Interviewer: The target is the transcription and mRNA export factor ENY2: MNIMLRRKSVNRPPTPSVMENQGKEPTLQELINIELIESGEKERLMELLRERLIECGWKDEMKALCRAFIKKKGRNNVTVDDLVHVITPKGRASIPDSIKAELLQRIRAFLVSTAL

The starting design is a 72-residue minibinder: ESIREKKKELIAAIASEENISEGLKLVEDYKKGGHHFNHKKILVIKVFMILFDLLDQLAGSYLKEMIKDFIN

Folding the sequences together gives this model.
């Protein structure tokens, strides 16, 4: 495990196209995401997140941010995708750590069930 | 198999790193080009990257649904 063996290949362009072996062998992260989707656990995590975000007032706060952005730019100058792009980073940053921790433990429990 | 062992390593990493703020900081340092992380910290970073990527997907999906409803 010689991660430090690679000196900086700075100034070398990364491979410009997606040359990972498409469909050959997924990374561990990709496999876990597929397992979450196929088991329905990703949908359950979505429902949990939605419930917690409503309970803590996050949804109302995001609506207020949307209204402010639309007011600033003018309704005719704003698309759904513009709002999603601008608001998503703010939404992610405002998710309480307690909710993130709950989701992390649910992911851990899922991994335990599929590893054993 | 190798996948099973890697999952066990991730499970152990999650149990040992419950402070979300520290996990966020680690991920940000890693993305900025920090490269002097031992194997255990790289596992922790990957776990938090999975969590944060999932949070981004879920939050984005929910926001898109909410915004479509809000605009209509």
């Amino acid at each position: 495990m010689n991660i430090m063996l690679r000196r900086k290949s700075v100034n070398r362009p990364p491979t410009p196209s997606v040359m990972e072996n498409q469909g050959k062998e997924p990374t561990l992260q990709e496999l876990i995401n597929i397992e979450l989707i196929e088991s329905g656990e990703k949908e359950r995590l979505m429902e949990l997140l939605r419930e917690r975000l409503i309970e803590c007032g996050w949804k109302d706060e995001m609506k207020a941010l949307c209204r402010a952005f639309i007011k600033k730019k003018g309704r005719n100058n704003v698309t759904v995708d513009d709002l999603v792009h601008v608001i998503t980073p703010k939404g992610r940053a405002s998710i309480p750590d307690s909710i993130k921790a709950e989701l992390l433990q649910r992911i851990r429990a899922f991994l335990v069930s599929t590893a054993l | 198999e190798s996948i099973r062992e890697k999952k066990k390593e991730l499970i152990a990493a999650i149990a040992s790193e419950e402070n979300i703020s520290e996990g966020l900081k680690l991920v940000e340092d890693y993305k900025k080009g920090g490269h002097h992380f031992n194997h255990k910290k790289i596992l922790v970073i990957k776990v938090f990257m999975i969590l944060f990527d999932l949070l981004d997907q879920l939050a984005g999906s929910y926001l898109k649904e909410m915004i479509k409803d809000f605009i209509n």

Where do they meet?

Designer: The binder's third helix lies along a largely hydrophobic, helical surface that includes target Leu49, Trp58 and Val80. Its first two helices reach target residues such as Leu28, Lys100 and Arg108. Nothing here comes from an assay: structures and effects on binding are all predictions.

Interviewer: Does the first candidate, Ile20Asp, retain, exceed or fall short of the starting design's binding?

Designer: It is predicted to fall short, so isoleucine stays. From the second helix, Ile20 rests against target Asp97, Lys100 and Ala101. Aspartate keeps Ala101, reaches Leu104 and forms a salt bridge with Arg108, which apparently cannot replace the lost packing.

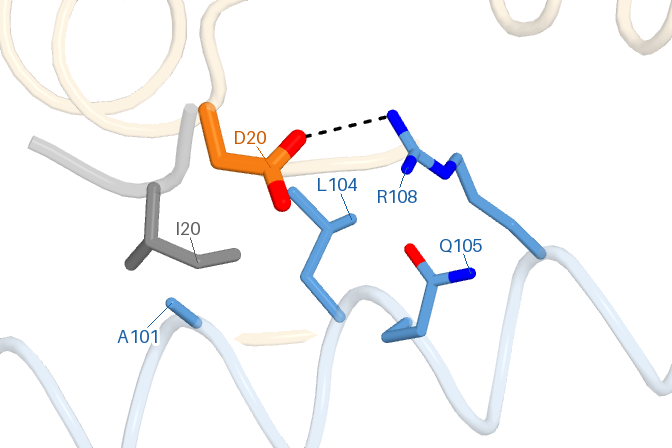
Ile20Asp near target Ala101, Leu104, Gln105 and Arg108, with the old binder overlaid on the new pose; the old side chain is gray, the new orange and target residues blue. Only one of the repeated predictions is pictured each time, with dashes for its possible hydrogen bonds; only those that persist from model to model count as bonds in the text.

Interviewer: What is the net effect of Ile42Tyr?

Designer: No net effect is predicted, and it is not kept. Neither side chain at this third-helix position makes lasting contact with the target.

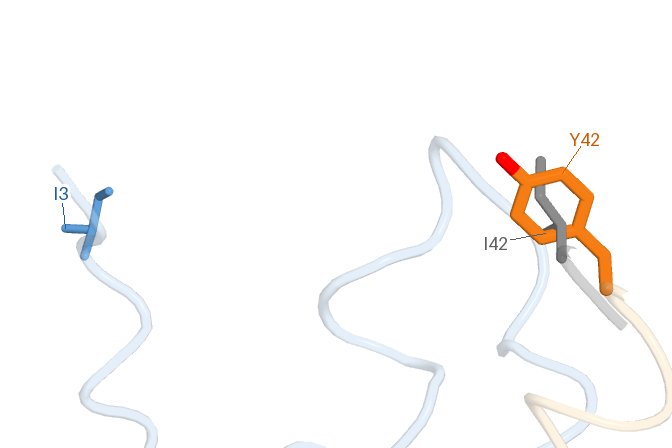
Ile42Tyr, shown with target Ile3.

Interviewer: Does Leu58Met make a better or a worse binder?

Designer: Neither; predicted binding stays comparable, and leucine remains. In the third helix, Leu58 sits against target Leu45, Met46 and Leu49. Methionine loses Leu49, but its similar size and hydrophobicity seem sufficient.

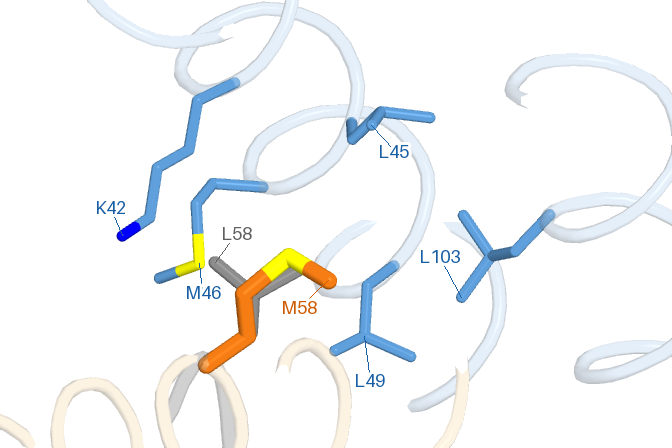
Leu58Met among target Lys42, Leu45, Met46, Leu49 and Leu103.

Interviewer: Suppose Glu17Ile and Tyr62Phe come in together. What happens?

Designer: Binding is expected to improve, making this the best design so far. Binder position 17, in a loop, only grazes target Leu104 either way. In the third helix, Phe62 keeps tyrosine's contacts with target Arg50, Trp58 and Lys59 and adds Leu53 and Ile54. Binder Leu10 also gains target Leu111. Without its hydroxyl, the ring may suit this hydrophobic patch better, though neither substitution can be credited alone.

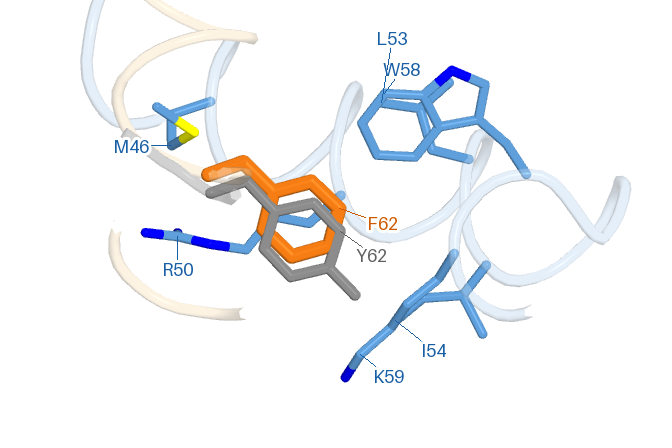
Tyr62Phe among target Met46, Arg50, Leu53, Ile54, Trp58 and Lys59.

Interviewer: Does Phe62Leu with Lys64Asp match that design, exceed it or fall short?

Designer: It falls short in the prediction and is dropped. Leu62 keeps target Arg50 but trades the ring's other partners for Met46 and Leu49. Nearby, Asp64 hardly reaches target Val84, where Lys64 rested, and some first-helix contacts disappear. Either smaller side chain could be responsible.

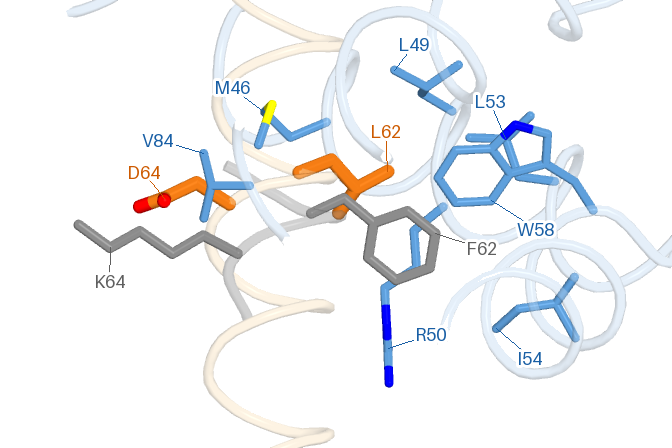
Phe62Leu and Lys64Asp, with target residues including Met46, Arg50, Trp58 and Val84.

Interviewer: What do Leu24Phe and Ile67Leu do on balance?

Designer: The computed binding is about the same, so neither is adopted. In the second helix, Phe24 leans on target Lys100, which leucine only brushed. In the third, Leu67 holds target Val80 and Leu83 but releases Cys66 and Val84. Gains and losses, here and elsewhere, may cancel.

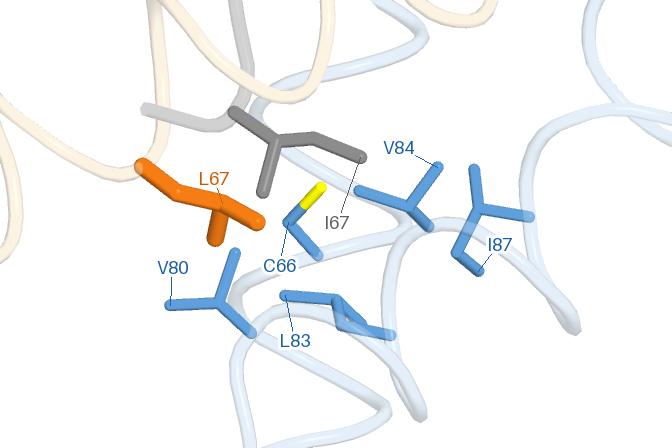
Ile67Leu beside target Cys66, Val80, Leu83, Val84 and Ile87.

Interviewer: Is the binder better or worse with Met49Pro and Ile71Met?

Designer: Worse, as modelled, so both are discarded. Their own contacts hardly change: position 49 skims target Gln29, and position 71 meets target Val80 and Leu83. Proline lacks a backbone amide hydrogen and may disturb the third helix, where binder Leu51 loses target Leu103, but methionine could contribute too.

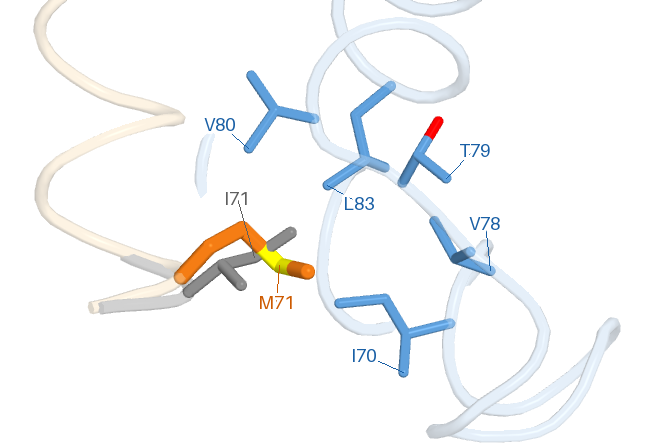
Ile71Met with target residues including Ile70, Val80 and Leu83.

Interviewer: If Leu24Arg is introduced, what happens to binding?

Designer: It is predicted to improve, and this becomes the best design so far. Leucine had only glancing contact with target Asp97 and Lys100. Arginine lies near that lysine, where like charges would ordinarily repel, so the contacts do not explain the gain.

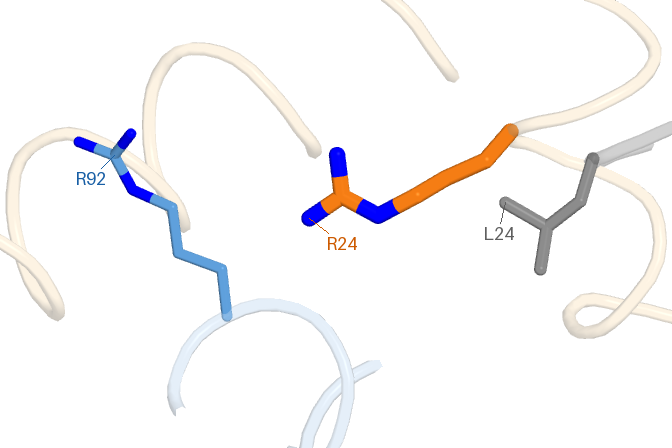
Leu24Arg with target Arg92, the old binder overlaid on the new pose.

Interviewer: How does Ile11Trp with Val47Tyr compare with that design?

Designer: Its predicted binding falls far short, and it is dropped. In the first helix, Ile11 fits against target Arg108, Leu111 and Val112, whereas tryptophan meets Val112 and Ala115. Third-helix position 47 shifts its faint contact from target Leu104 to Arg108 and Leu111. Binder Ile14, Ile17 and Ile20 also lose contacts, suggesting that one or both bulky rings displace this region.

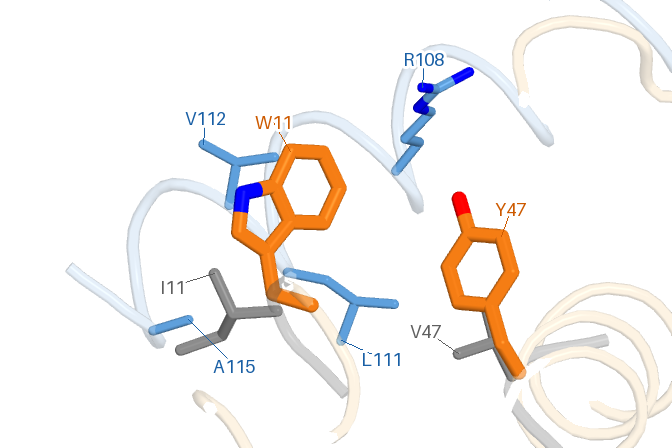
Ile11Trp and Val47Tyr near target Arg108, Leu111, Val112 and Ala115, the old binder overlaid on the new pose.

Interviewer: What is the net result of Ile67Met?

Designer: A large predicted loss, so Ile67 stays. Methionine keeps target Leu83 and Val84 and adds Cys66 and Ile87, but leaves Val80. Both isoleucine and the earlier leucine touch Val80, so that contact, or a branched shape, may matter more than reach.

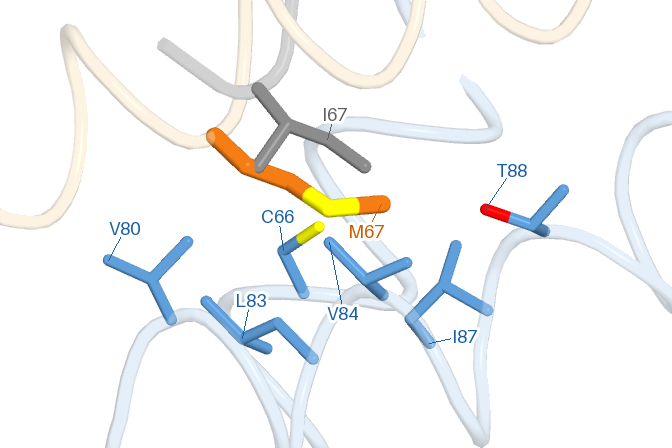
Ile67Met among target Cys66, Val80, Leu83, Val84, Ile87 and Thr88.

Interviewer: Would Leu10Lys give a better or a worse binder?

Designer: A far worse one by prediction, so leucine remains. From the first helix, Leu10 touches target Leu28 and Leu111, while lysine finds no stable partner. Binder Ile3, Lys6 and Lys7 lose contacts too. A charge probably fits poorly between those target leucines.

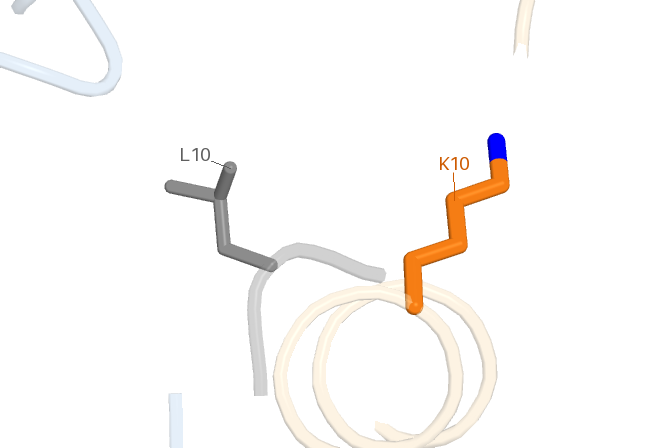
Leu10Lys, the old binder overlaid on the new pose, with no target residue close enough to draw.

Interviewer: Suppose the substitutions are Ser21Glu and Ile71Leu.

Designer: Binding is expected to weaken greatly, and neither is kept. Position 21, in the second helix, still grazes target Asp97, and position 71 still meets target Val80 and Leu83. Binder Lys6, Lys7 and Leu55 lose contacts, but nothing at the substituted sites explains so large a drop.

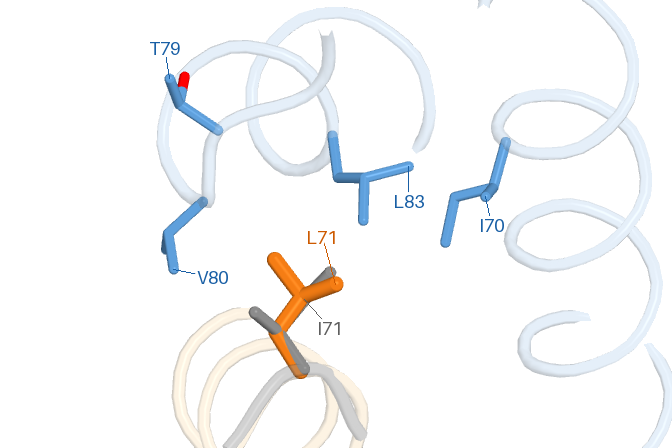
Ile71Leu beside target Ile70, Thr79, Val80 and Leu83.

Interviewer: Does Phe70Glu retain, exceed or fall short of the binding of the best design so far?

Designer: It is computed to fall short, so Phe70 stays. Near the third helix's end, the ring covers target Cys66, Arg67 and Ile70. Glutamate touches target Lys63 and forms a salt bridge with Arg67, seemingly a poor exchange for that nonpolar surface.

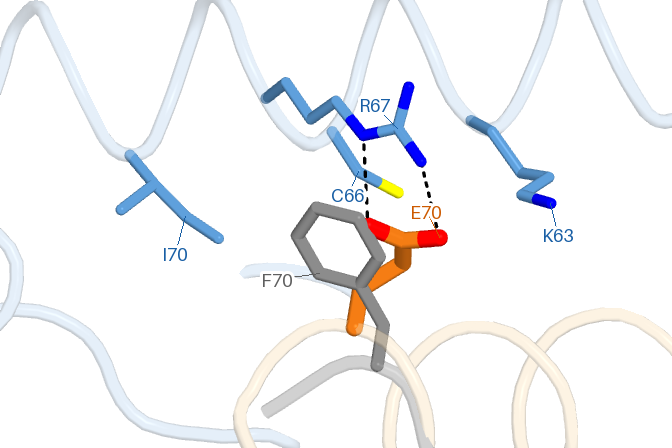
Phe70Glu with target Lys63, Cys66, Arg67 and Ile70.

Interviewer: What is the overall effect of Ile3Lys?

Designer: A large loss in modelled binding, and it is dropped. Early in the first helix, binder Ile3 rests on target Leu31; lysine holds no consistent contact. Binder Lys6, Ile11 and Leu55 also lose partners, so this hydrophobic contact may help seat the binder.

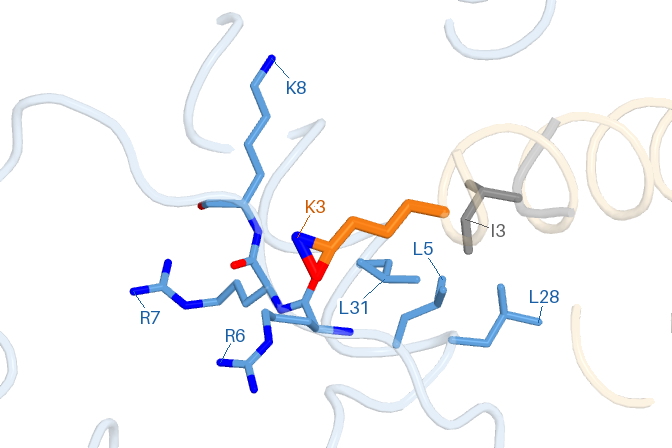
Ile3Lys with target residues including Leu5, Arg7, Leu28 and Leu31.

Interviewer: And Ala59Ser, better or worse?

Designer: Far worse, the prediction says, so alanine remains. This third-helix residue lightly touches target Leu49, Arg92 and Ile95. Serine hydrogen-bonds to Arg92, but binder Leu55 loses target Ile95 and binder Leu10 loses target Leu28. A hydroxyl may be costly in these partly nonpolar surroundings.

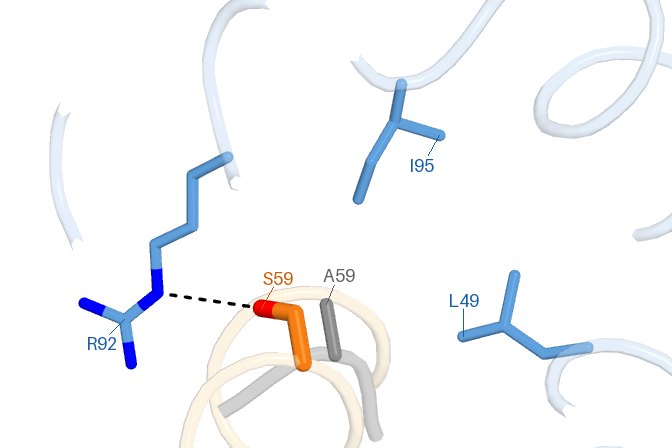
Ala59Ser near target Leu49, Arg92 and Ile95.

Interviewer: Say Asp56Ala and Ile71Val are introduced. What follows?

Designer: Binding is predicted to weaken sharply, and both are set aside. In the third helix, Ala56 keeps its packing and backbone hydrogen bond with target Arg92 but cannot form aspartate's salt bridge. Val71 keeps target Val80 and exchanges Leu83 for Leu5. The missing charge, the shorter side chain or both could be responsible.

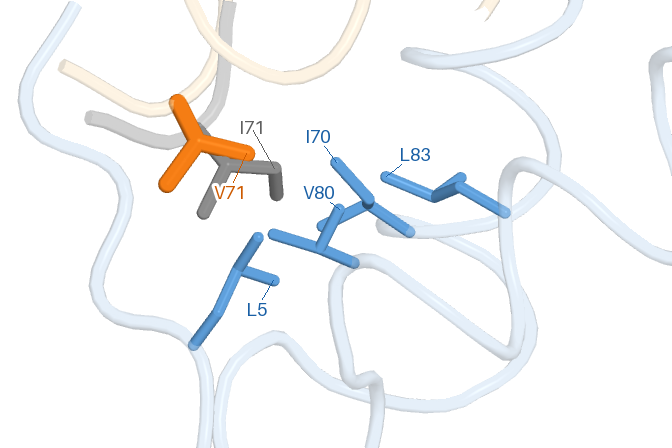
Ile71Val with target Leu5, Ile70, Val80 and Leu83.

Interviewer: Does Glu65Met match, beat or trail the best design so far?

Designer: It trails in predicted binding, so Glu65 stays. This third-helix glutamate forms a salt bridge with target Arg50, whereas methionine has no lasting contact. Losing that charge pair is the likely cost, though binder Leu55 also leaves target Ile95.

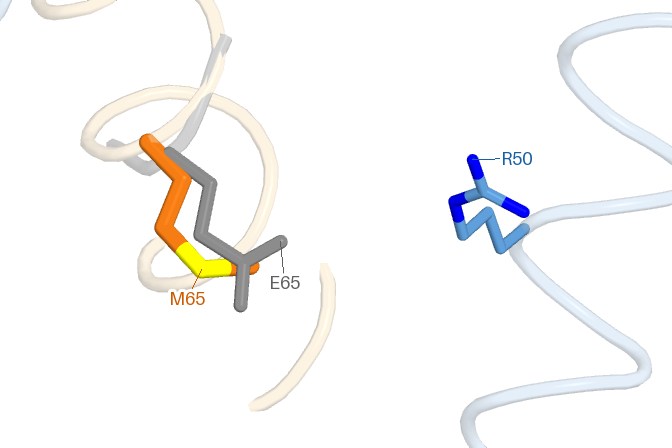
Glu65Met beside target Arg50.

Interviewer: What net change comes with Lys6Gln?

Designer: A predicted gain in binding, and it is carried forward. In the first helix, Lys6 lay against target Leu28, which glutamine only brushes. Binder Lys7 swaps its salt bridge with target Glu35 for a hydrogen bond to the backbone of target Leu111. That rearrangement may help, but the contacts offer no clear explanation.

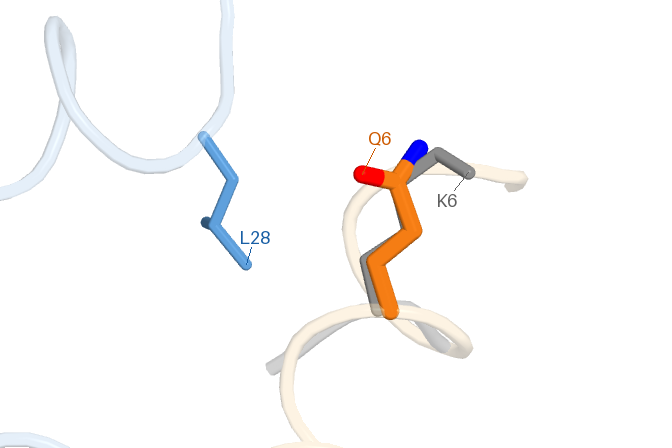
Lys6Gln beside target Leu28.

Interviewer: Do Phe52Met and Leu63Tyr make a better or a worse binder?

Designer: A much worse one, as computed, so neither third-helix substitution is kept. Met52 loses the ring's contact with target Lys100. Tyr63 keeps target Trp58 and Thr88, trades Met62 for Ile87 and Gly91, and hydrogen-bonds to the backbone of Thr88 and Arg92. Binder Leu51, Leu54 and Phe62 each lose hydrophobic contact, so the helix may sit less well, through either substitution.

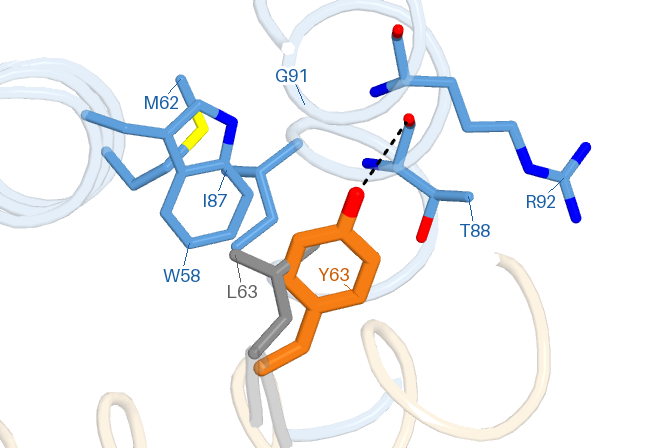
Leu63Tyr among target Trp58, Met62, Ile87, Thr88, Gly91 and Arg92.

Interviewer: Which design is best overall?

Designer: The one carrying Lys6Gln, Glu17Ile, Leu24Arg and Tyr62Phe. It is predicted to bind far better than the start, with a confidently modelled interface.

Its sequence is: ESIREQKKELIAAIASIENISEGRKLVEDYKKGGHHFNHKKILVIKVFMILFDLLDQLAGSFLKEMIKDFIN

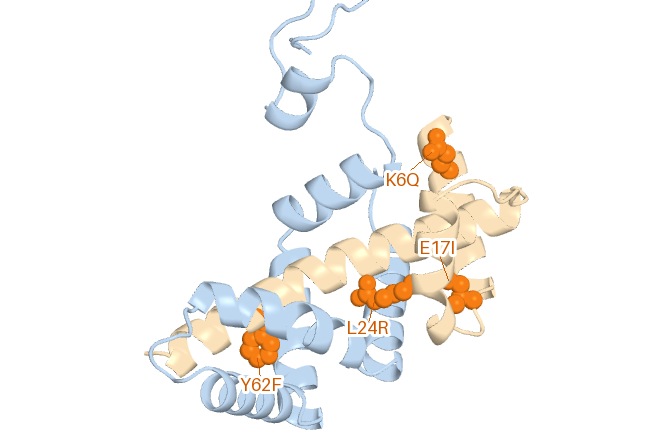
The final complex, with the target pale blue, the binder pale orange and side chains that differ from the start as orange spheres.

Interviewer: What does this target want from a binder?

Designer: The predictions favor a long hydrophobic face on the binder's third helix: Leu51, Leu54, Leu55, Leu63, Met66 and Ile71, with leucine or methionine at 58, a branched side chain at 67 and phenylalanine at 70 and probably 62. Alongside, they favor alanine at 59 and acidic residues at 65 and perhaps 56, facing target Arg50 and Arg92 respectively.

On the other helices, they favor aliphatic side chains at binder positions 3, 10, 20 and probably 11, plus Gln6 and Arg24 for less evident reasons. They disfavor charges at 3, 10, 20 and 70, and the paired substitutions suggest caution with proline inside a helix or bulkier rings at 11, 47 and 63. In these models, a new salt bridge or hydrogen bond seldom repays lost hydrophobic packing.